The starting design was a 79-residue minibinder modelled against a short-chain dehydrogenase/reductase (SDR) from Arcella intermedia. Nothing was tested in the lab: the structures and all effects on binding are computed predictions.

Target: MGVPSVLIYNAAARRLIVQGICDVSTEEFINFWKINCLGAFFWSREVLPEMKMNQSGTIIFTGATSSLRSLAGLASFSVGKFGLRSLSQSIAREVGPSGIHVAHVIIDGKVDVPLVRKYVEKQKIPDISWMSPSDIADQYWAIHKQPKSTWTYELDLRPFDEPMTAKM

Starting binder: MREFVEPVNGVLASRDGRRIFFDVVEVRNEDGDIVASALEVVFNKKADDEVKRRLIREVFRSEGSDPSEVAEALSEVLD

Backbone model:
């Protein structure tokens, strides 16, 4: 493999499924956990031994609005996202002294990519509050380049033009 | 001139030793629709800063793409 430099674990919803808690199957619940959390544990365990040996590396976990605010109908997705947030905190504290930067980035809005554009059009969601993929990527790059004395543990990214009725 | 020899799901390698590891894993609902996915990307130390920055940008530009499209986009950055 060579020495790992950067791991990005970018788990994201491709479409939102609102389900009552009694309608979520055990299999669906487990599969959301696997994608949103378990995979990040596996990849961290894969890259950390060599990163620790070389005293360097960056791990960035992608969170979502559901990492911070568990909305009605999104329990399965949110449990995994809260788990990912918890995992990021634990790993960051453990491996930071080994020179490895672990950060959790909350993408707290709609990302301007074709898949999301199609979903927004189909659901007739207002065509505002878009986050640029390249602007998001620049934030991930900035985290990778941060000096060790002031590492970011968690970053919340939001579009500037959210609706006035949005709750905090 | 591309140095990409062979696409593999989760692994891309150039002949000069630059390596990108990626994986796309999907969650489907009862109707078979994909409702969530993960893209894992690992870069080795041989990539310089400009290459790494461009690879990070492709992660977010390629969100929602199938593995072959992701592999092609990442391979073009390695050129």
């Amino acid at each position: 493999m060579g020495v790992p430099s950067v791991l990005i674990y970018n788990a994201a919803a491709r479409r939102l499924i609102v389900q009552g808690i009694c309608d979520v199957s055990t299999e669906e619940f487990i599969n959301f956990w696997k994608i949103n959390c378990l995979g990040a544990f596996f990849w961290s365990r894969e890259v950390l031994p060599e990163m620790k040996m070389n005293q360097s590396g960056t791990i960035i976990f992608t969170g979502a609005t559901s990492s911070l605010r568990s909305l009605a109908g999104l329990a399965s997705f949110s449990v995994g996202k809260f788990g990912l947030r918890s995992l990021s905190q634990s790993i960051a504290r453990e491996v930071g002294p080994s020179g490895i930067h672990v950060a959790h980035v909350i993408i707290d809005g709609k990302v301007d990519v074709p898949l999301v554009r199609k979903y927004v059009e189909k659901q007739k969601i207002p065509d505002i509050s878009w986050m640029s993929p390249s602007d998001i990527a620049d934030q991930y790059w900035a985290i990778h380049k941060q000096p060790k004395s002031t590492w970011t543990y968690e970053l919340d990214l939001r579009p500037f033009d959210e609706p006035m009725t949005a709750k905090m | 001139m591309r140095e990409f020899v062979e696409p593999v799901n989760g692994v891309l390698a150039s002949r000069d030793g630059r390596r990108i590891f990626f994986d796309v894993v999907e969650v489907r609902n009862e109707d078979g629709d994909i409702v969530a996915s993960a893209l894992e990307v690992v870069f080795n130390k041989k990539a310089d800063d400009e290459v790494k920055r461009r690879l990070i940008r492709e992660v977010f530009r390629s969100e929602g793409s199938d593995p072959s499209e992701v592999a092609e986009a990442l391979s073009e950055v390695l050129d």

The binder's third strand, Val35 to Phe43, paired backbone to backbone with the target between Ser5 and Arg14. Its second strand covered the target's Met1, Ile35 and Trp43. Its first helix lay against the target's Ala137 and Trp141, with salt bridges to Asp138 and Lys145.

Every mutation below is in the binder. Each variant was compared with the reference, the best design up to that point.

## Ala36His

Ala36His left predicted binding about the same and was not kept. In the third strand, alanine had touched the target's Phe32. Histidine instead met the target's Arg14 and Leu115 and hydrogen-bonded to the backbone of Ala12. A few contacts elsewhere came and went, with no net advantage.

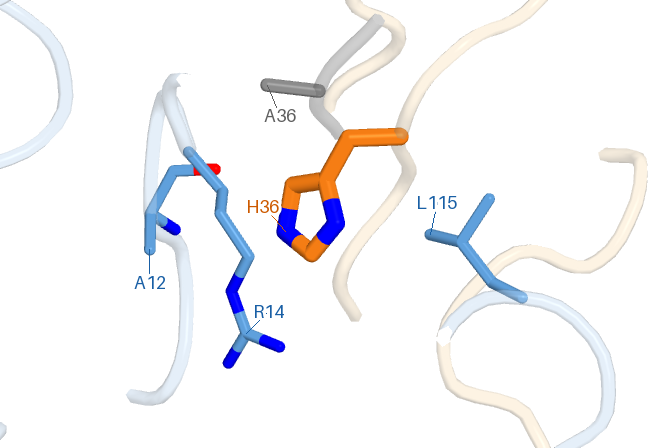
Ala36His near the target's Ala12, Arg14 and Leu115, with the old binder laid onto the new pose, the old side chain gray, the new one orange and target residues blue. Each close-up shows one of several predicted models, with close polar atoms joined by dashes; the description keeps to bonds found in a majority of the models.

## Val25Thr + Lys52Leu

Val25Thr + Lys52Leu was predicted to improve binding and became the reference. On the helix, Lys52 had hydrogen-bonded to the target's Ser5 and leaned against Trp141. Leucine gave up that bond but fitted among the target's Val6, Trp141 and His144, a largely nonpolar setting. In the second strand, Thr25 kept little of valine's contact with the target's Ile35. Leucine looks the likelier contributor, though neither mutation was tried alone.

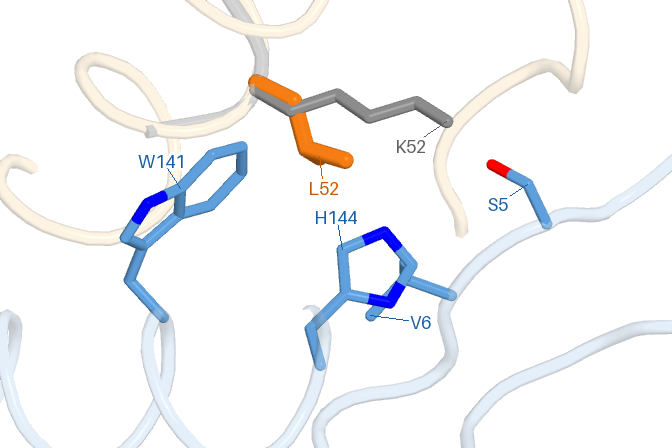
Lys52Leu with the target's Ser5, Val6, Trp141 and His144.

## Phe21Leu

Phe21Leu made no appreciable difference to predicted binding, so the reference stood. This second-strand phenylalanine had touched the target's Met1 and Trp43, and leucine retained only Trp43. An aromatic ring appeared dispensable here.

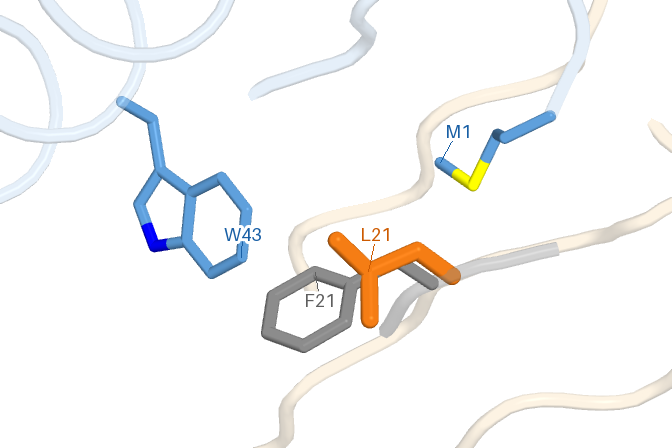
Phe21Leu beside the target's Met1 and Trp43.

## Glu26Ser

Predicted binding was also essentially unchanged with Glu26Ser, which was set aside. The second-strand glutamate had only grazed the target's Ile35, and serine made no lasting contact, so there was probably little to lose.

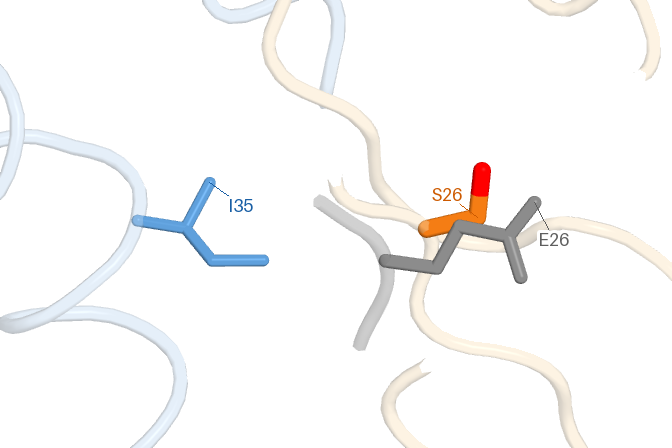
Glu26Ser and the target's Ile35.

## Val35Leu + Glu40Thr

Val35Leu + Glu40Thr was a better predicted binder, and both third-strand mutations were carried forward. Leu35 preserved the backbone bonds to the target's Arg14 and Arg15, and its longer side chain also reached Phe32. Thr40 stayed against the target's Tyr9 and Trp43, although glutamate's hydrogen bond to Trp43 was gone. Threonine favors strands and places no charge beside those rings, so either mutation could have helped.

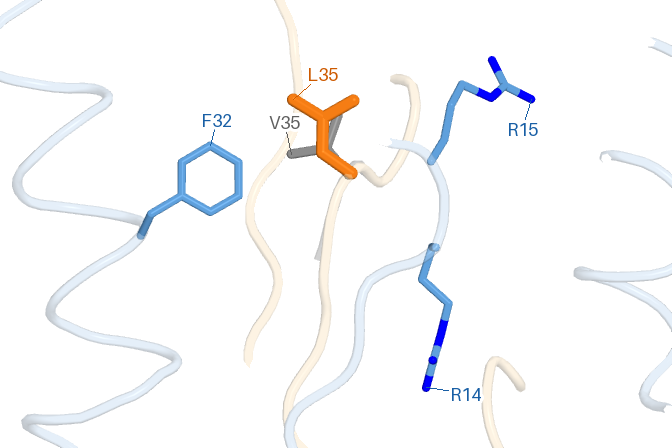
Val35Leu with the target's Arg14, Arg15 and Phe32.

## Ala36Glu + Val41Ala

Ala36Glu + Val41Ala was predicted to bind worse and was dropped. Glu36 traded alanine's contacts with the target's Phe32 and Ile35 for a salt bridge to Arg14. Meanwhile, the binder's Asp33 lost its bridge to the target's Arg15, and the binder's Val27 left the target's Asn31 and Ile35. Ala41 kept the backbone pairing with the target's Ile8, but alanine supports a strand less well than valine. The cost could have come from either site.

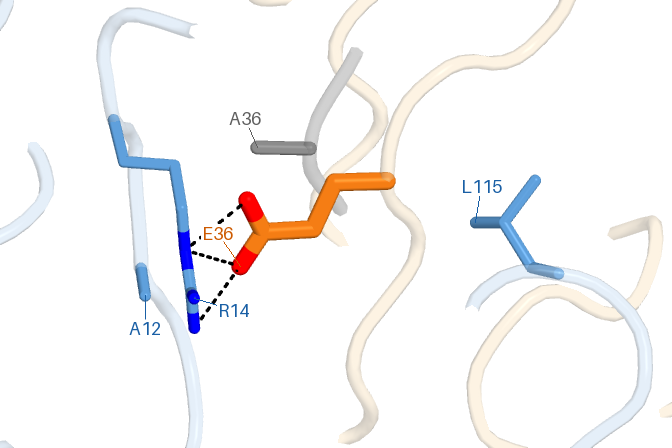
Ala36Glu near the target's Ala12, Arg14 and Leu115, with the old binder laid onto the new pose.

## Asp33Glu + Glu63Ile

With Asp33Glu + Glu63Ile, predicted binding held about level, and neither loop mutation was adopted. Glu33 maintained the salt bridge to the target's Arg15. At position 63, glutamate's hydrogen bond to the target's Asn10 gave way to a nonpolar contact between isoleucine and the target's Val113, perhaps an even exchange.

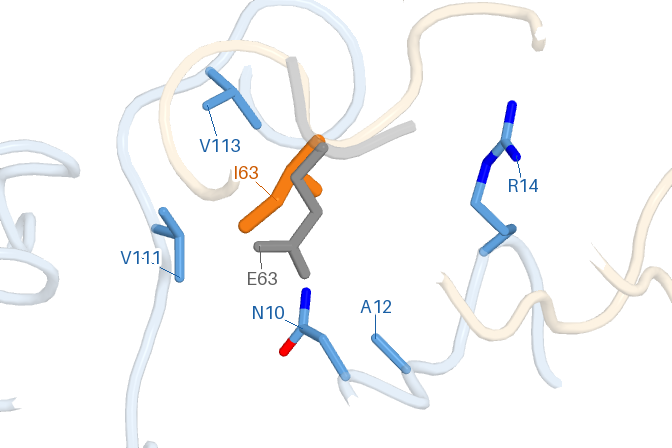
Glu63Ile among the target's Asn10, Arg14, Val111 and Val113.

## Glu26Tyr + Ala38Leu

Glu26Tyr + Ala38Leu was predicted to weaken binding, leaving the reference in place. Tyr26 found no steady partner. In the third strand, Ala38 had nestled against the target's Tyr9, Ala11 and Ile35, and leucine lost Ile35 despite being larger. The binder's Leu35 also lost the target's Phe32 and its backbone bond to Arg15. Leucine at 38 may have been too long to let the strand settle, though the tyrosine cannot be excluded.

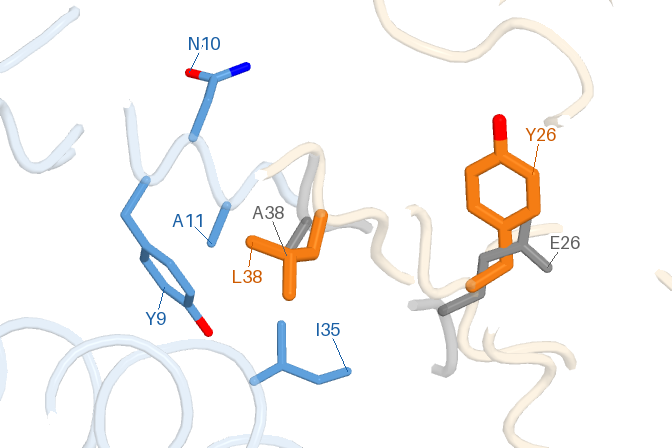
Ala38Leu, from Glu26Tyr + Ala38Leu, with the target's Tyr9, Asn10, Ala11 and Ile35.

## Ala36Ile + Val42Thr

Ala36Ile + Val42Thr was a far poorer predicted binder and was discarded. Ile36 kept the target's Ile35 but lost Phe32. Farther along the strand, Val42 had sat among the target's Pro4, Trp43 and Val47, whereas threonine touched only Pro4. The two residues have similar shapes, but a hydroxyl is a poor match for such a greasy patch. The binder also lost its Asp33 salt bridge and Leu35's backbone bond to the target's Arg14, so both ends of the strand may have suffered.

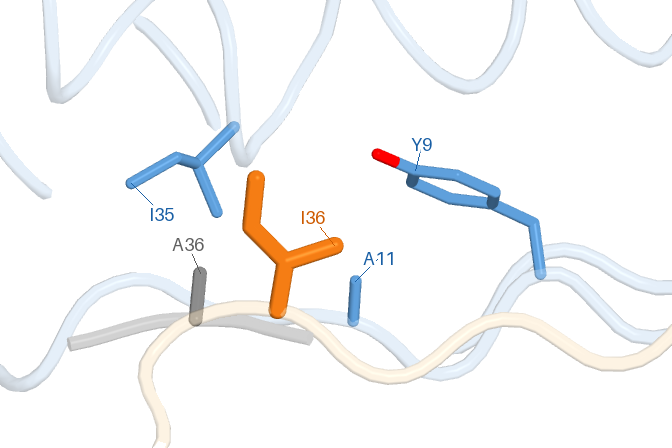
Ala36Ile near the target's Tyr9, Ala11 and Ile35, with the old binder laid onto the new pose.

## Phe21Leu + Ile34Val

Phe21Leu + Ile34Val was predicted to bind more tightly and took over as the reference. Leu21 touched the target's Met1, and Val34 in the loop touched the target's Arg14, just as their predecessors had. The contacts do not explain the gain. Phe21Leu alone had been neutral, which hints at Ile34Val, but that comparison used an earlier reference.

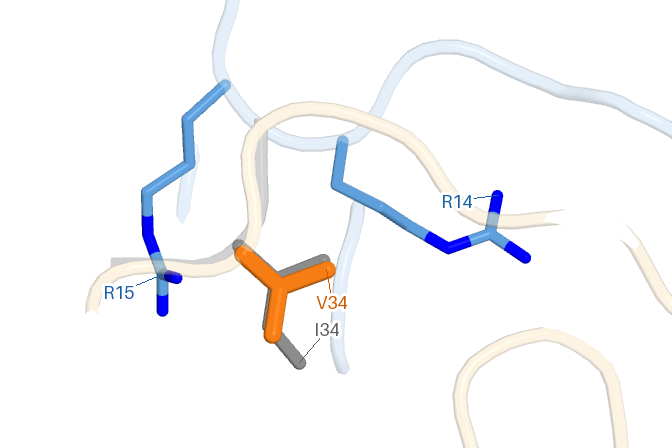
Ile34Val beside the target's Arg14 and Arg15.

## Ala38Val

Ala38Val was predicted to strengthen binding and was retained. Valine kept alanine's contacts with the target's Tyr9, Ala11 and Ile35 and added Asn10. Amid other small shifts, the binder's Val41 and Val42 gained contact with the target's Ile8 and Leu7, respectively. Short, branched and comfortable in a strand, valine seems to have filled a space that suited the longer leucine less well.

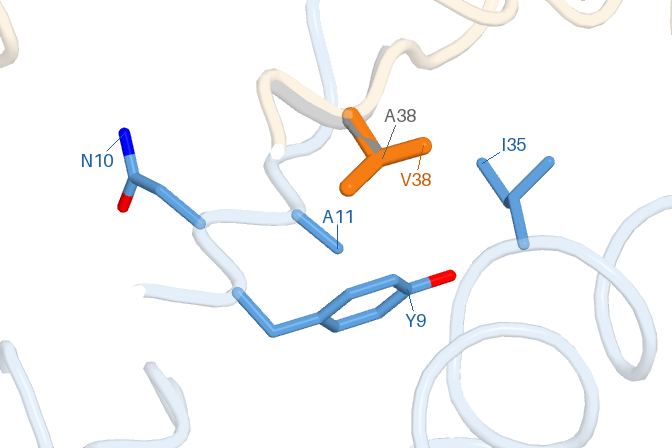
Ala38Val against the target's Tyr9, Asn10, Ala11 and Ile35.

## Val41Gly

Val41Gly was predicted to impair binding severely and went no further. Glycine still paired with the backbone of the target's Ile8, but valine's side-chain contact with that residue disappeared, as did the neighboring Val42's contact with the target's Leu7. Glycine's flexibility probably also destabilized the strand. The earlier variant containing Ala41 fits the same reading.

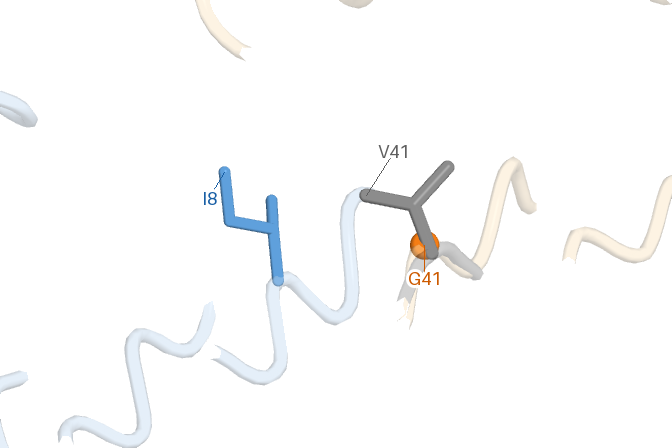
Val41Gly opposite the target's Ile8.

## Glu3Thr + Arg19Gln

Glu3Thr + Arg19Gln was predicted to bind better and became the reference. In the N-terminal loop, Glu3 had lacked a stable partner. Threonine rested against the target's Glu28 and hydrogen-bonded to Asn31, while its backbone bonded to Glu27 and Asn31. The binder's Met1 also settled against the target's Ile17 and Glu28. Removing a negative charge plausibly let the loop approach this acidic stretch. Gln19 simply kept arginine's contact with the target's Met1, though its share of the gain is unknown.

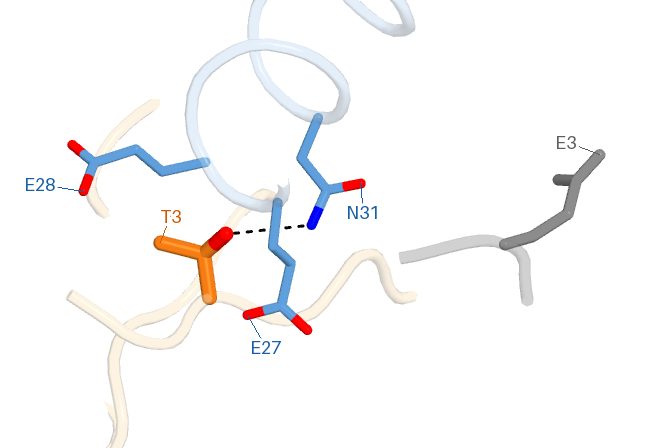
Glu3Thr with the target's Glu27, Glu28 and Asn31, with the old binder laid onto the new pose.

## Ile20Tyr + Glu63Arg

Ile20Tyr + Glu63Arg was predicted to bind much more weakly and was not kept. In the second strand, isoleucine had just brushed the target's Met1, and tyrosine had no consistent contact. Arg63 still hydrogen-bonded to the target's Asn10 and reached Val111, but glutamate's salt bridge to Arg14 was lost. Since the variant with uncharged Ile63 had been tolerated, a positive charge near the target's Arg14 is a plausible problem. Tyr20 might also have disturbed the binder's own fold.

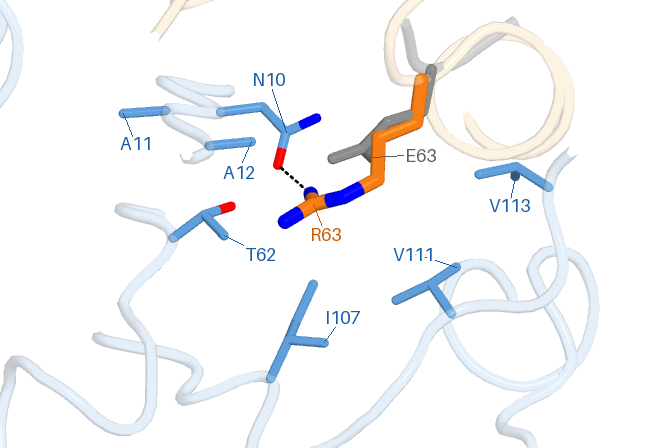
Glu63Arg among the target's Asn10, Ala11, Ala12, Val111 and Val113.

## Asp23Ser + Leu52Glu

Asp23Ser + Leu52Glu was a poorer predicted binder, so the reference was unchanged. In the second strand, Ser23 made fuller contact with the target's Trp43 than aspartate had. Glu52 hydrogen-bonded to the target's Ser5 and His144 and stayed beside Trp141, but lost Val6. Together with the earlier lysine replacement, this suggests that position 52 favors nonpolar packing over a charged side chain, although each comparison involved a second mutation.

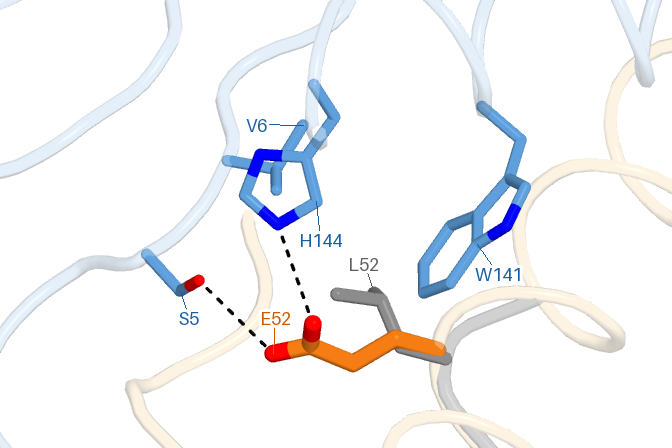
Leu52Glu with the target's Ser5, Val6, Trp141 and His144.

## The resulting design

The best design came from the Glu3Thr + Arg19Gln variant and also carried Phe21Leu, Val25Thr, Ile34Val, Val35Leu, Ala38Val, Glu40Thr and Lys52Leu. It was predicted to bind far better than the start, with a confidently modelled interface.

Final binder: MRTFVEPVNGVLASRDGRQILFDVTEVRNEDGDVLASVLTVVFNKKADDEVLRRLIREVFRSEGSDPSEVAEALSEVLD

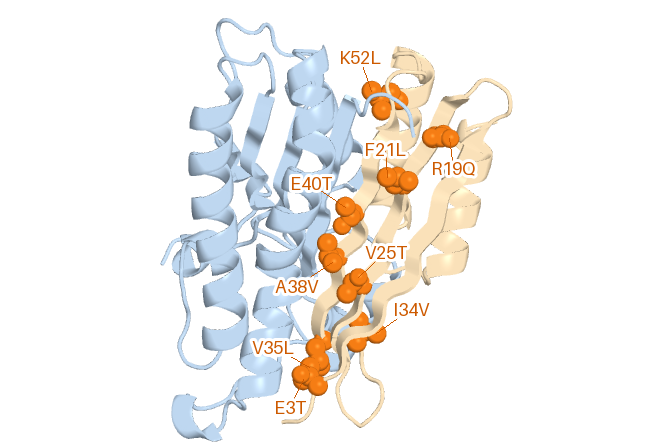
The whole final complex, with the target pale blue, the binder pale orange and side chains that differ from the start as orange spheres.

## What this target wants

The predictions favored a well-formed binder strand, residues 35 to 43, paired with the target from Ser5 to Arg15. The clearest evidence was for valine at 38, against the target's Tyr9 and Ala11, and valine at 41, against Ile8. Paired mutations supported leucine at 35 reaching the target's Phe32, threonine at 40 beside Tyr9 and Trp43, and a nonpolar valine at 42 against Trp43 and Val47. Alanine sufficed at 36, where histidine was also tolerated.

On the helix, the predictions favored leucine at 52 among the target's Val6, Trp141 and His144. The binder's Ile56 and Phe60 covered the target's Ala137, with Asp49, Arg53 and Arg57 supplying salt bridges, though none of these was varied. In the loops, the best design had an uncharged threonine at 3 beside the target's Glu27 and Glu28, and acidic residues at 33 and 63 facing Arg15 and Arg14.

The predictions argued most directly against glycine at 41. With less certainty, they also disfavored leucine at 38, glutamate or isoleucine at 36, a polar group at 42, a charge at 52 and arginine at 63. New hydrogen bonds or salt bridges did not improve predicted binding when they came at the expense of nonpolar packing.